A minibinder against a streptococcal ABC transporter

The target was a Streptococcus ABC transporter, or possibly one domain of it: MIEDVIDAINGLIYLIEKFKINGLQVQVDYLKHLEQELRENSVPDLTTRQKMTIYNQLFPPRGGLSDINYWTNDFESRKQINEQLNTLKTVISDYLLLD

The starting binder had 91 residues: MRILRLGSGRFTLRADEQGEAEPTPDGIRFPFRLFDRKDLDEPLGEAYVVADSLEDLRAGRAKYASVFLPGDDDEIVIDLERYRDRIRVIQ

Backbone model:
Amino acid sequence: MIEDVIDAINGLIYLIEKFKINGLQVQVDYLKHLEQELRENSVPDLTTRQKMTIYNQLFPPRGGLSDINYWTNDFESRKQINEQLNTLKTVISDYLLLD
Amino acid sequence: MRILRLGSGRFTLRADEQGEAEPTPDGIRFPFRLFDRKDLDEPLGEAYVVADSLEDLRAGRAKYASVFLPGDDDEIVIDLERYRDRIRVIQ
Repeated sequence: MIEDVIDAINGLIYLIEKFKINGLQVQVDYLKHLEQELRENSVPDLTTRQKMTIYNQLFPPRGGLSDINYWTNDFESRKQINEQLNTLKTVISDYLLLD
Repeated sequence: MRILRLGSGRFTLRADEQGEAEPTPDGIRFPFRLFDRKDLDEPLGEAYVVADSLEDLRAGRAKYASVFLPGDDDEIVIDLERYRDRIRVIQ
């Protein structure tokens, strides 16, 4: 659902900013642009080419959301935050590749 | 022709019979082409699927795909191991 994707985008940006996860400003900008595109152009949906291009911008072979990881000494905090990051990025990647 | 599909989506890779498989450090690189499932007459781009063997490829155990869109030199890499339960292989 497009609403679920928009929610995941906003959640991911929130976590990146709240926990000061470095090296992702380009991807945050792309996420904001994707959210705006989804809100304005929900019908018709993005094309396969558009989705593949956006996927590469967000999930490049090195860096980007593929490698997103929060490090802290507290194991429980680290586990909880990384599970949330992985869940949210998966909603986005599934939309771009599987939908 | 061998076909790889991810989920119910429009993303479809078809084996390129004109190309040759090439060994690489990551496994064997098999030539494919990217299609939109709703338009199978025109490829969207070139692709390669990497697997340890032809047997693994046919069983849906490929490692990743590299995709290149026309007019774009960037390699798009899709982790096929992450999506193994969503891959359909069609002979």

The site was mostly helical. One stretch of the target presented T48, R49, M52, Y55 and N56, with P61 in a loop beyond, and another presented T90, S93, D94, L97 and L98. The binder gathered hydrophobic side chains around target M52, L97 and L98, with hydrogen bonds alongside. All structures and binding effects here were computed, not measured, and may be mistaken. Each mutant was made by swapping residues in the current lead, the best binder up to that point.

1. The first mutant combined G9A, F11I and I76Y. G9 had shared a backbone hydrogen bond with target L98, F11 had touched target M52, and I76 had rested against target M52, Y55 and N56. Predicted binding was diminished. The mutant could not be placed reliably, and no single swap could be blamed.

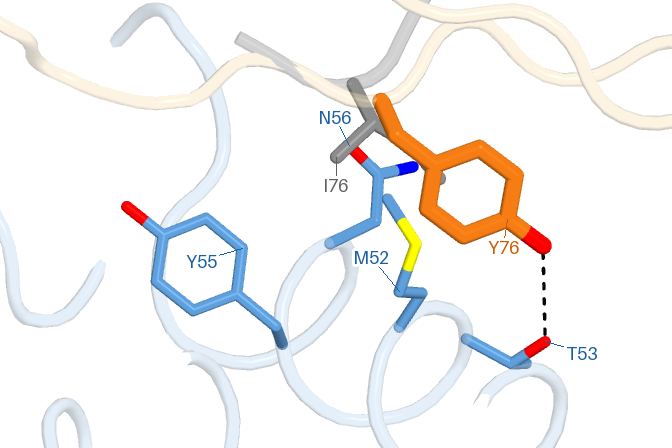
I76Y beside target M52, T53, Y55 and N56, with the old side chain gray, the new one orange and target residues blue. Dashes in these pictures mark polar contacts in a single prediction; some don't hold up in repeat predictions, and the text doesn't count them.

2. Y83F removed the hydroxyl from a loop tyrosine that had hydrogen-bonded to target S93 and leaned on L97 and L98. Given this swap, the binder was expected to bind about as well, so the lead stayed. Phenylalanine lost the bond but kept both leucine contacts, suggesting that the ring mattered more than the hydroxyl.

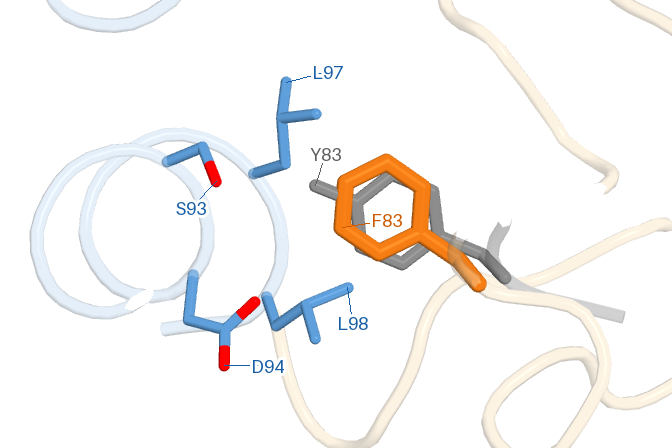
Y83F beside target S93, D94, L97 and L98.

3. D36S, E75D and Y83R changed a hydrogen-bond partner of target T48, a loop residue grazing target N56 and P61, and that same tyrosine. Predicted binding after these swaps was reduced. No dependable pose emerged, though a charged arginine would plausibly suit the target's leucines poorly.

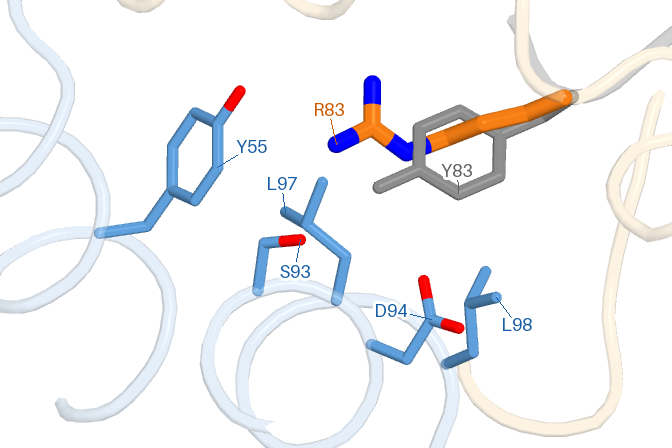
Y83R beside target Y55, S93, D94, L97 and L98.

4. Next came G7Y, E75V and I76Q. G7 had only brushed target L98 and E75 was similarly peripheral, whereas I76 sat against target M52, Y55 and N56. The predicted consequence was much worse binding. The geometry was unresolved, but a polar amide may have been a poor replacement for isoleucine.

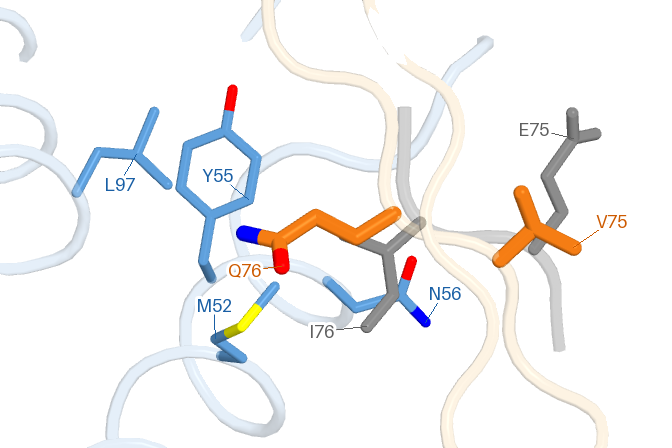
I76Q and E75V with target M52, Y55, N56 and L97.

5. G9V, D74L and I76F replaced the glycine bonded to target L98, a loop aspartate skimming target N56, and the isoleucine on target M52. The mutant was classed as strongly reducing predicted affinity. Crowding by the larger side chains was conceivable, but there was no trustworthy pose to check.

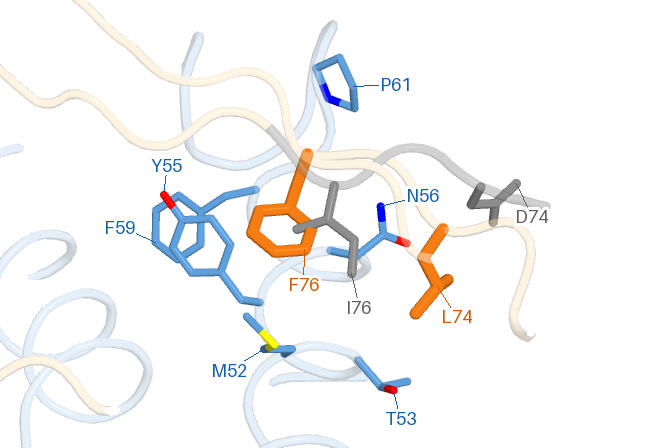
I76F and D74L with target M52, T53, Y55, N56, F59 and P61.

6. E75N, Y83H and R86D altered the peripheral glutamate, the tyrosine on target L97 and L98, and a loop arginine just reaching target D94 and L98. Relative to the current lead, they were predicted to be highly detrimental. Placement was uncertain, although the new aspartate might have repelled target D94.

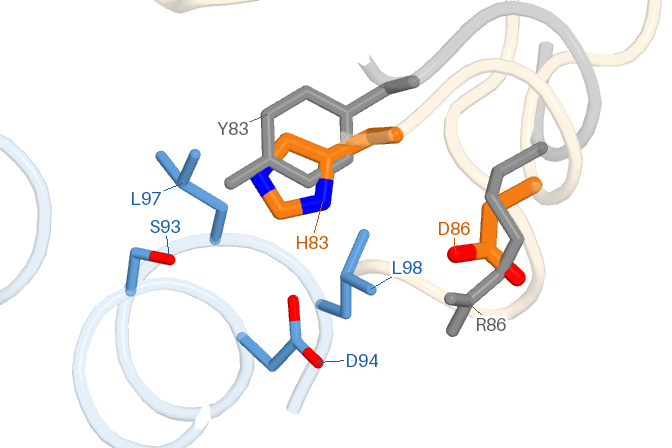
Y83H and R86D with target S93, D94, L97 and L98.

7. Here I76S was examined alone, shortening the strand residue that met target M52, Y55 and N56. Modelled binding was diminished, and the binder had no well-defined position. Serine was probably too small and polar to cover this patch as isoleucine had.

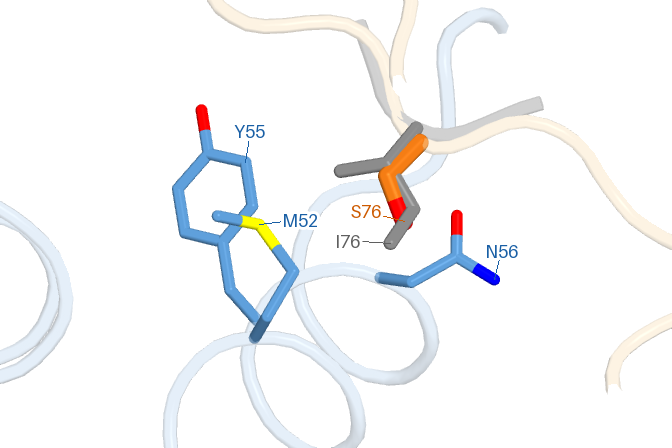
I76S beside target M52, Y55 and N56.

8. R82W replaced a loop arginine that had hydrogen-bonded to target T90 and S93. With this swap, the binder was expected to bind far better, and it became the current lead. The tryptophan merely grazed target T90, so its own contacts did not explain the gain. Elsewhere, binder R10 picked up target L97 and L98, and binder I87 reached L98 as binder L6 lost it. The interface may have settled more favorably around those leucines.

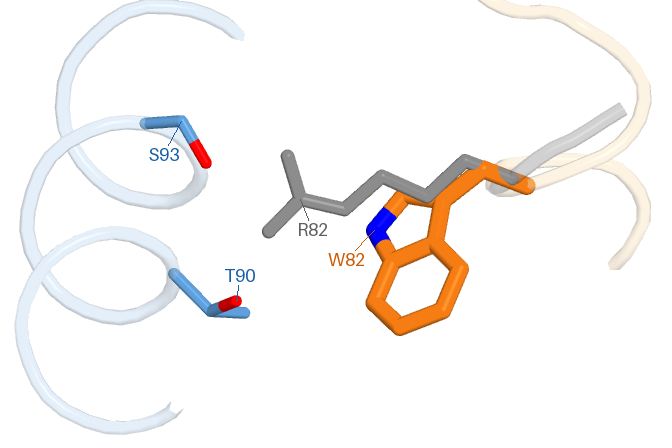
R82W beside target T90 and S93.

9. L44M, Y83D and R86V followed. In the new lead, L44 touched target T48, Y83 hydrogen-bonded to target S93 and D94 while covering L97 and L98, and R86 formed a salt bridge with target D94 and touched L98. Predicted binding afterwards was sharply reduced. No pose was convincing, but removing a positive charge and adding a negative one near target D94 was a likely cost.

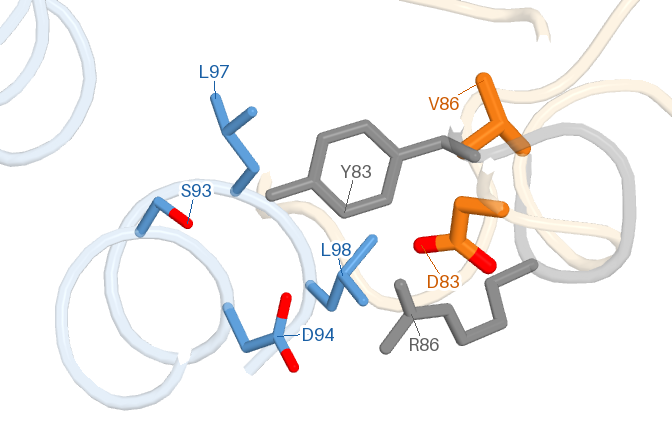
Y83D and R86V, laid onto the earlier design's pose, with target S93, D94, L97 and L98.

10. D36N neutralized the strand aspartate that lay against target T48 and hydrogen-bonded to it. As a consequence, computed binding worsened greatly. Asparagine kept the bond but packed less against T48, and binder I87 lost target L98, although binder L6, S8 and V67 gained contacts. These mixed changes did not account for so large a loss.

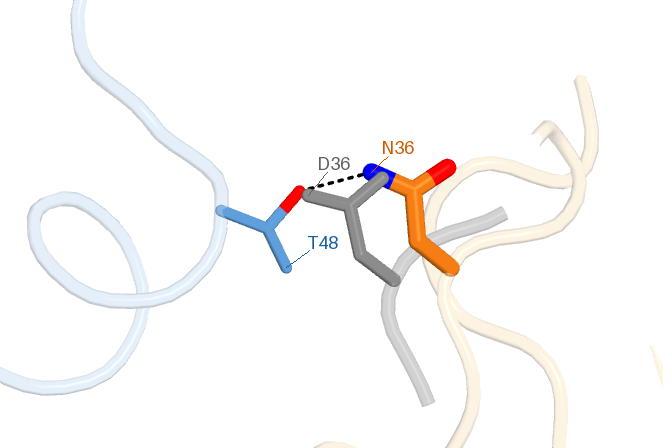
D36N beside target T48.

11. R10L, R14E and P70D came together. Loop residue R10 had touched target T48, K51 and L97 through D99, hydrogen-bonding to T48 and the D99 backbone but holding its positive charge near K51. R14 had no steady contact, and the P70 backbone bonded to target R49. The mutant was classed as enhancing predicted affinity and became the current lead. L10 touched target T48, K51, L97 and D99 and bonded to T48 through its backbone, while D70 kept the R49 bond. Binder S8 gained contact with target L98, G9 a backbone bond to it, and binder L69 contact with target M52. Relief of repulsion from K51 was plausible, but no swap was tested alone.

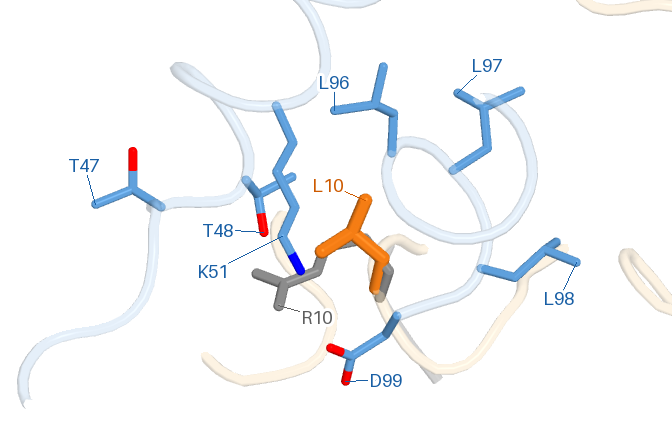
R10L among target T47, T48, K51 and L96 through D99.

12. I78W enlarged a strand residue resting on target L97. Against the current lead, it was predicted to be very detrimental. Tryptophan reached target M52 and Y55 as well as L97, but binder L10 lost its backbone bond to target T48. The extra bulk may have pushed the binder out of position.

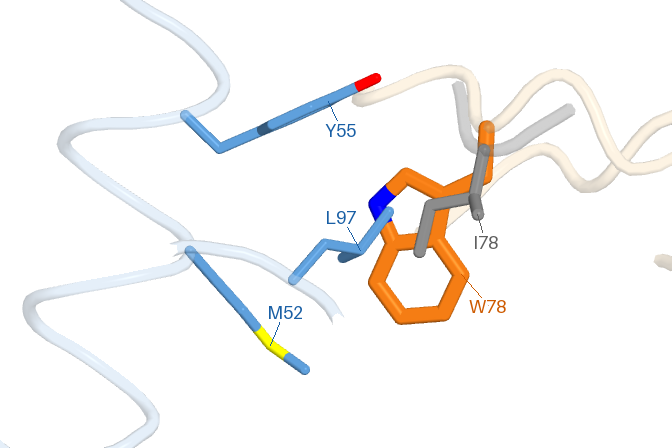
I78W beside target M52, Y55 and L97.

13. Here F11V, L34A and E75S were examined. F11 and L34 had both contacted target M52, while E75 skimmed target N56 and P61. Predicted binding was greatly diminished. V11 still touched M52 but A34 did not, and binder S8 and G9 let go of the target's leucines. Thinner packing around M52 probably contributed, despite new contacts from binder P43, L44 and V67.

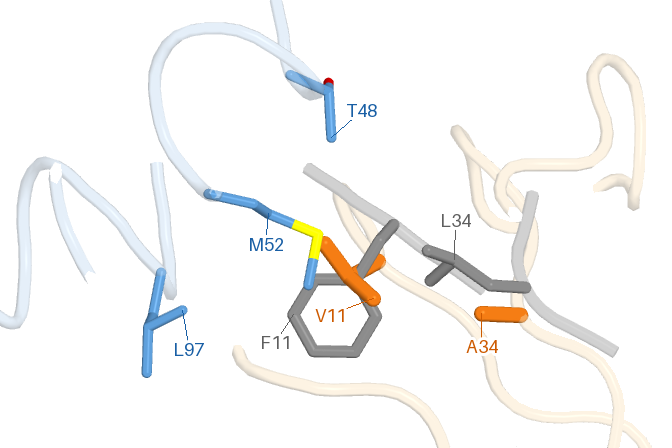
F11V and L34A with target T48, M52 and L97.

14. L34N, I76M and Y83L changed two partners of target M52 and the ring over target L97 and L98. Given these swaps, the binder was expected to bind far worse. Its placement was unreliable, perhaps because both hydrophobic patches were disturbed at once.

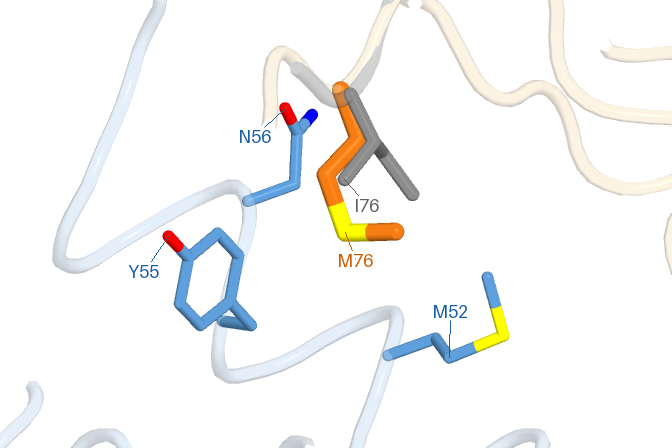
I76M beside target M52, Y55 and N56.

15. S8N, L10E and Y83H replaced a serine bonded to the target L97 backbone, the leucine beside target K51, and the tyrosine bonded to target S93 and D94. Modelled binding after this was much reduced. N8 kept the serine's contacts, and E10 formed a salt bridge with target K51. However, E10 and H83 both lost target L97, and the hydrogen bonds from binder positions 9 and 83 disappeared. The charge pair apparently could not compensate.

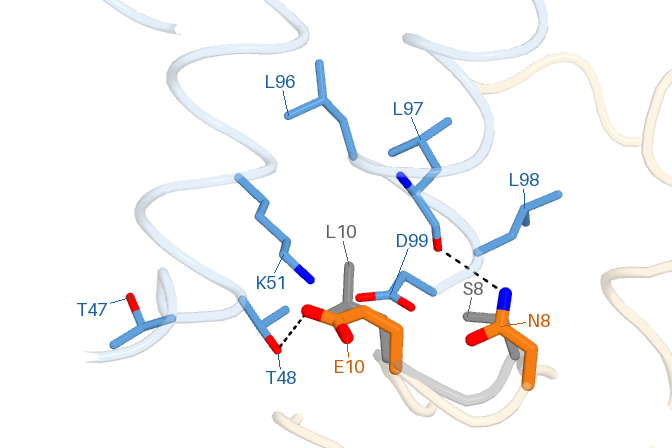
L10E and S8N with target T47, T48, K51 and L96 through D99.

16. F11K, D36Q and Y83L altered the partners of target M52, T48 and the leucine pair, respectively. In the prediction, binding worsened markedly. K11 left M52 and lay near target K51, Q36 scarcely reached T48, and L83 retained only L98. Binder S8 and G9 also disengaged. Charge repulsion and lost packing probably both contributed.

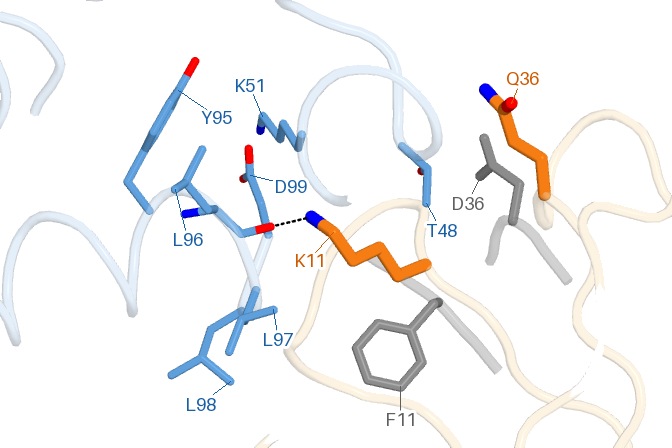
F11K and D36Q with target T48, K51 and Y95 through D99.

17. G9D, L10Y and V77W replaced the glycine bonded to target L98, the leucine touching target T48, K51, L97 and D99, and a valine on target P61. The mutant was classed as strongly lowering computed affinity. D9 lost the backbone bond, Y10 shifted its packing to target L98 and D99, and W77 stayed on P61. Distortion of the binder loop carrying positions 9 and 10 was one possible cause.

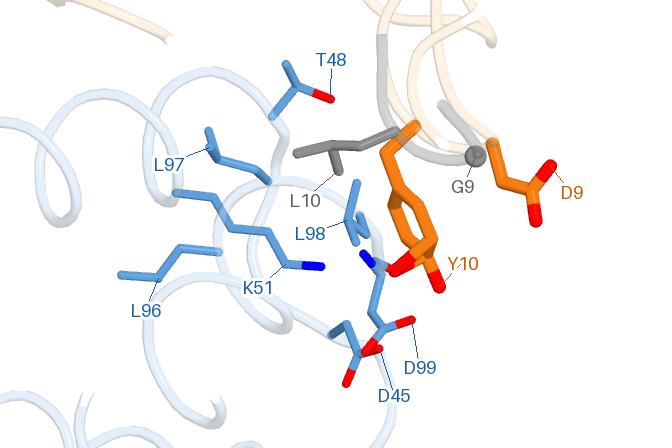
L10Y and G9D with target D45, T48, K51 and L96 through D99.

18. F11I, D36Q and D70Q changed residues contacting target M52, T48 and R49, respectively. Relative to the current lead, they were predicted to be severely detrimental. I11 touched target M52 and L97, and Q70 kept its backbone bond. Q36 no longer hydrogen-bonded to T48, and binder S8 and G9 lost their hold on the target's leucines, which together may explain the decline.

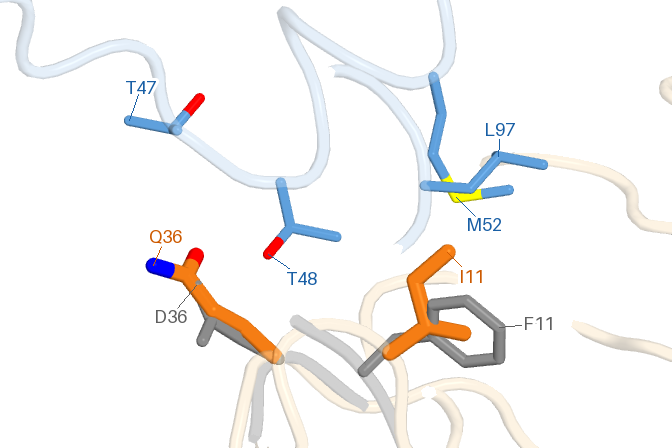
F11I and D36Q with target T47, T48, M52 and L97.

The best design was mutant 11, carrying R10L, R14E, P70D and the earlier R82W. It had a confidently modelled interface and was predicted to bind far better than the start.

Its sequence was: MRILRLGSGLFTLEADEQGEAEPTPDGIRFPFRLFDRKDLDEPLGEAYVVADSLEDLRAGRAKYASVFLDGDDDEIVIDLEWYRDRIRVIQ

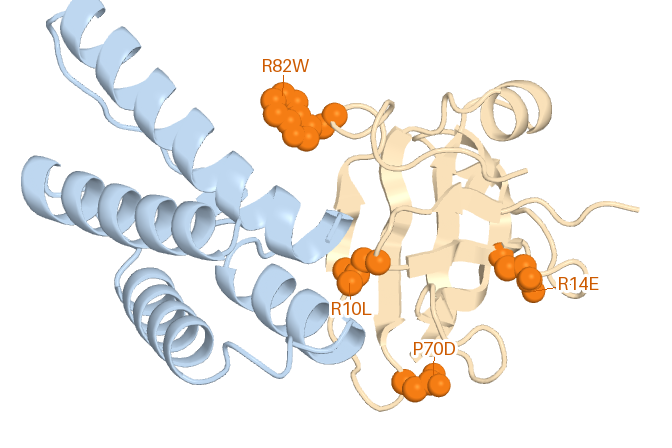
The final complex, with the target pale blue, the binder pale orange and side chains differing from the start as orange spheres.

The predictions favored a binder that covered two hydrophobic patches on this target. Binder F11, L34, L69 and I76 surrounded target M52, while binder I78, Y83 and I87 covered target L97 and L98. Fit mattered, since isoleucine beat serine at 76 and tryptophan at 78. Position 83 accepted phenylalanine in the starting design, whereas its other replacements appeared only in losing combinations. Tryptophan at 82 gave the clearest gain, apparently indirectly.

Around these patches, the favored binder kept S8 and G9 bonded to the target backbone, aspartate at 36 against target T48, the backbone at 70 against target R49, arginine at 86 against target D94, and an uncharged leucine at 10 beside target K51. The predictions argued against asparagine at 36 and, more tentatively because the swaps came in groups, against replacing G9, putting small or polar residues around target M52, or placing like charges near target K51 or D94.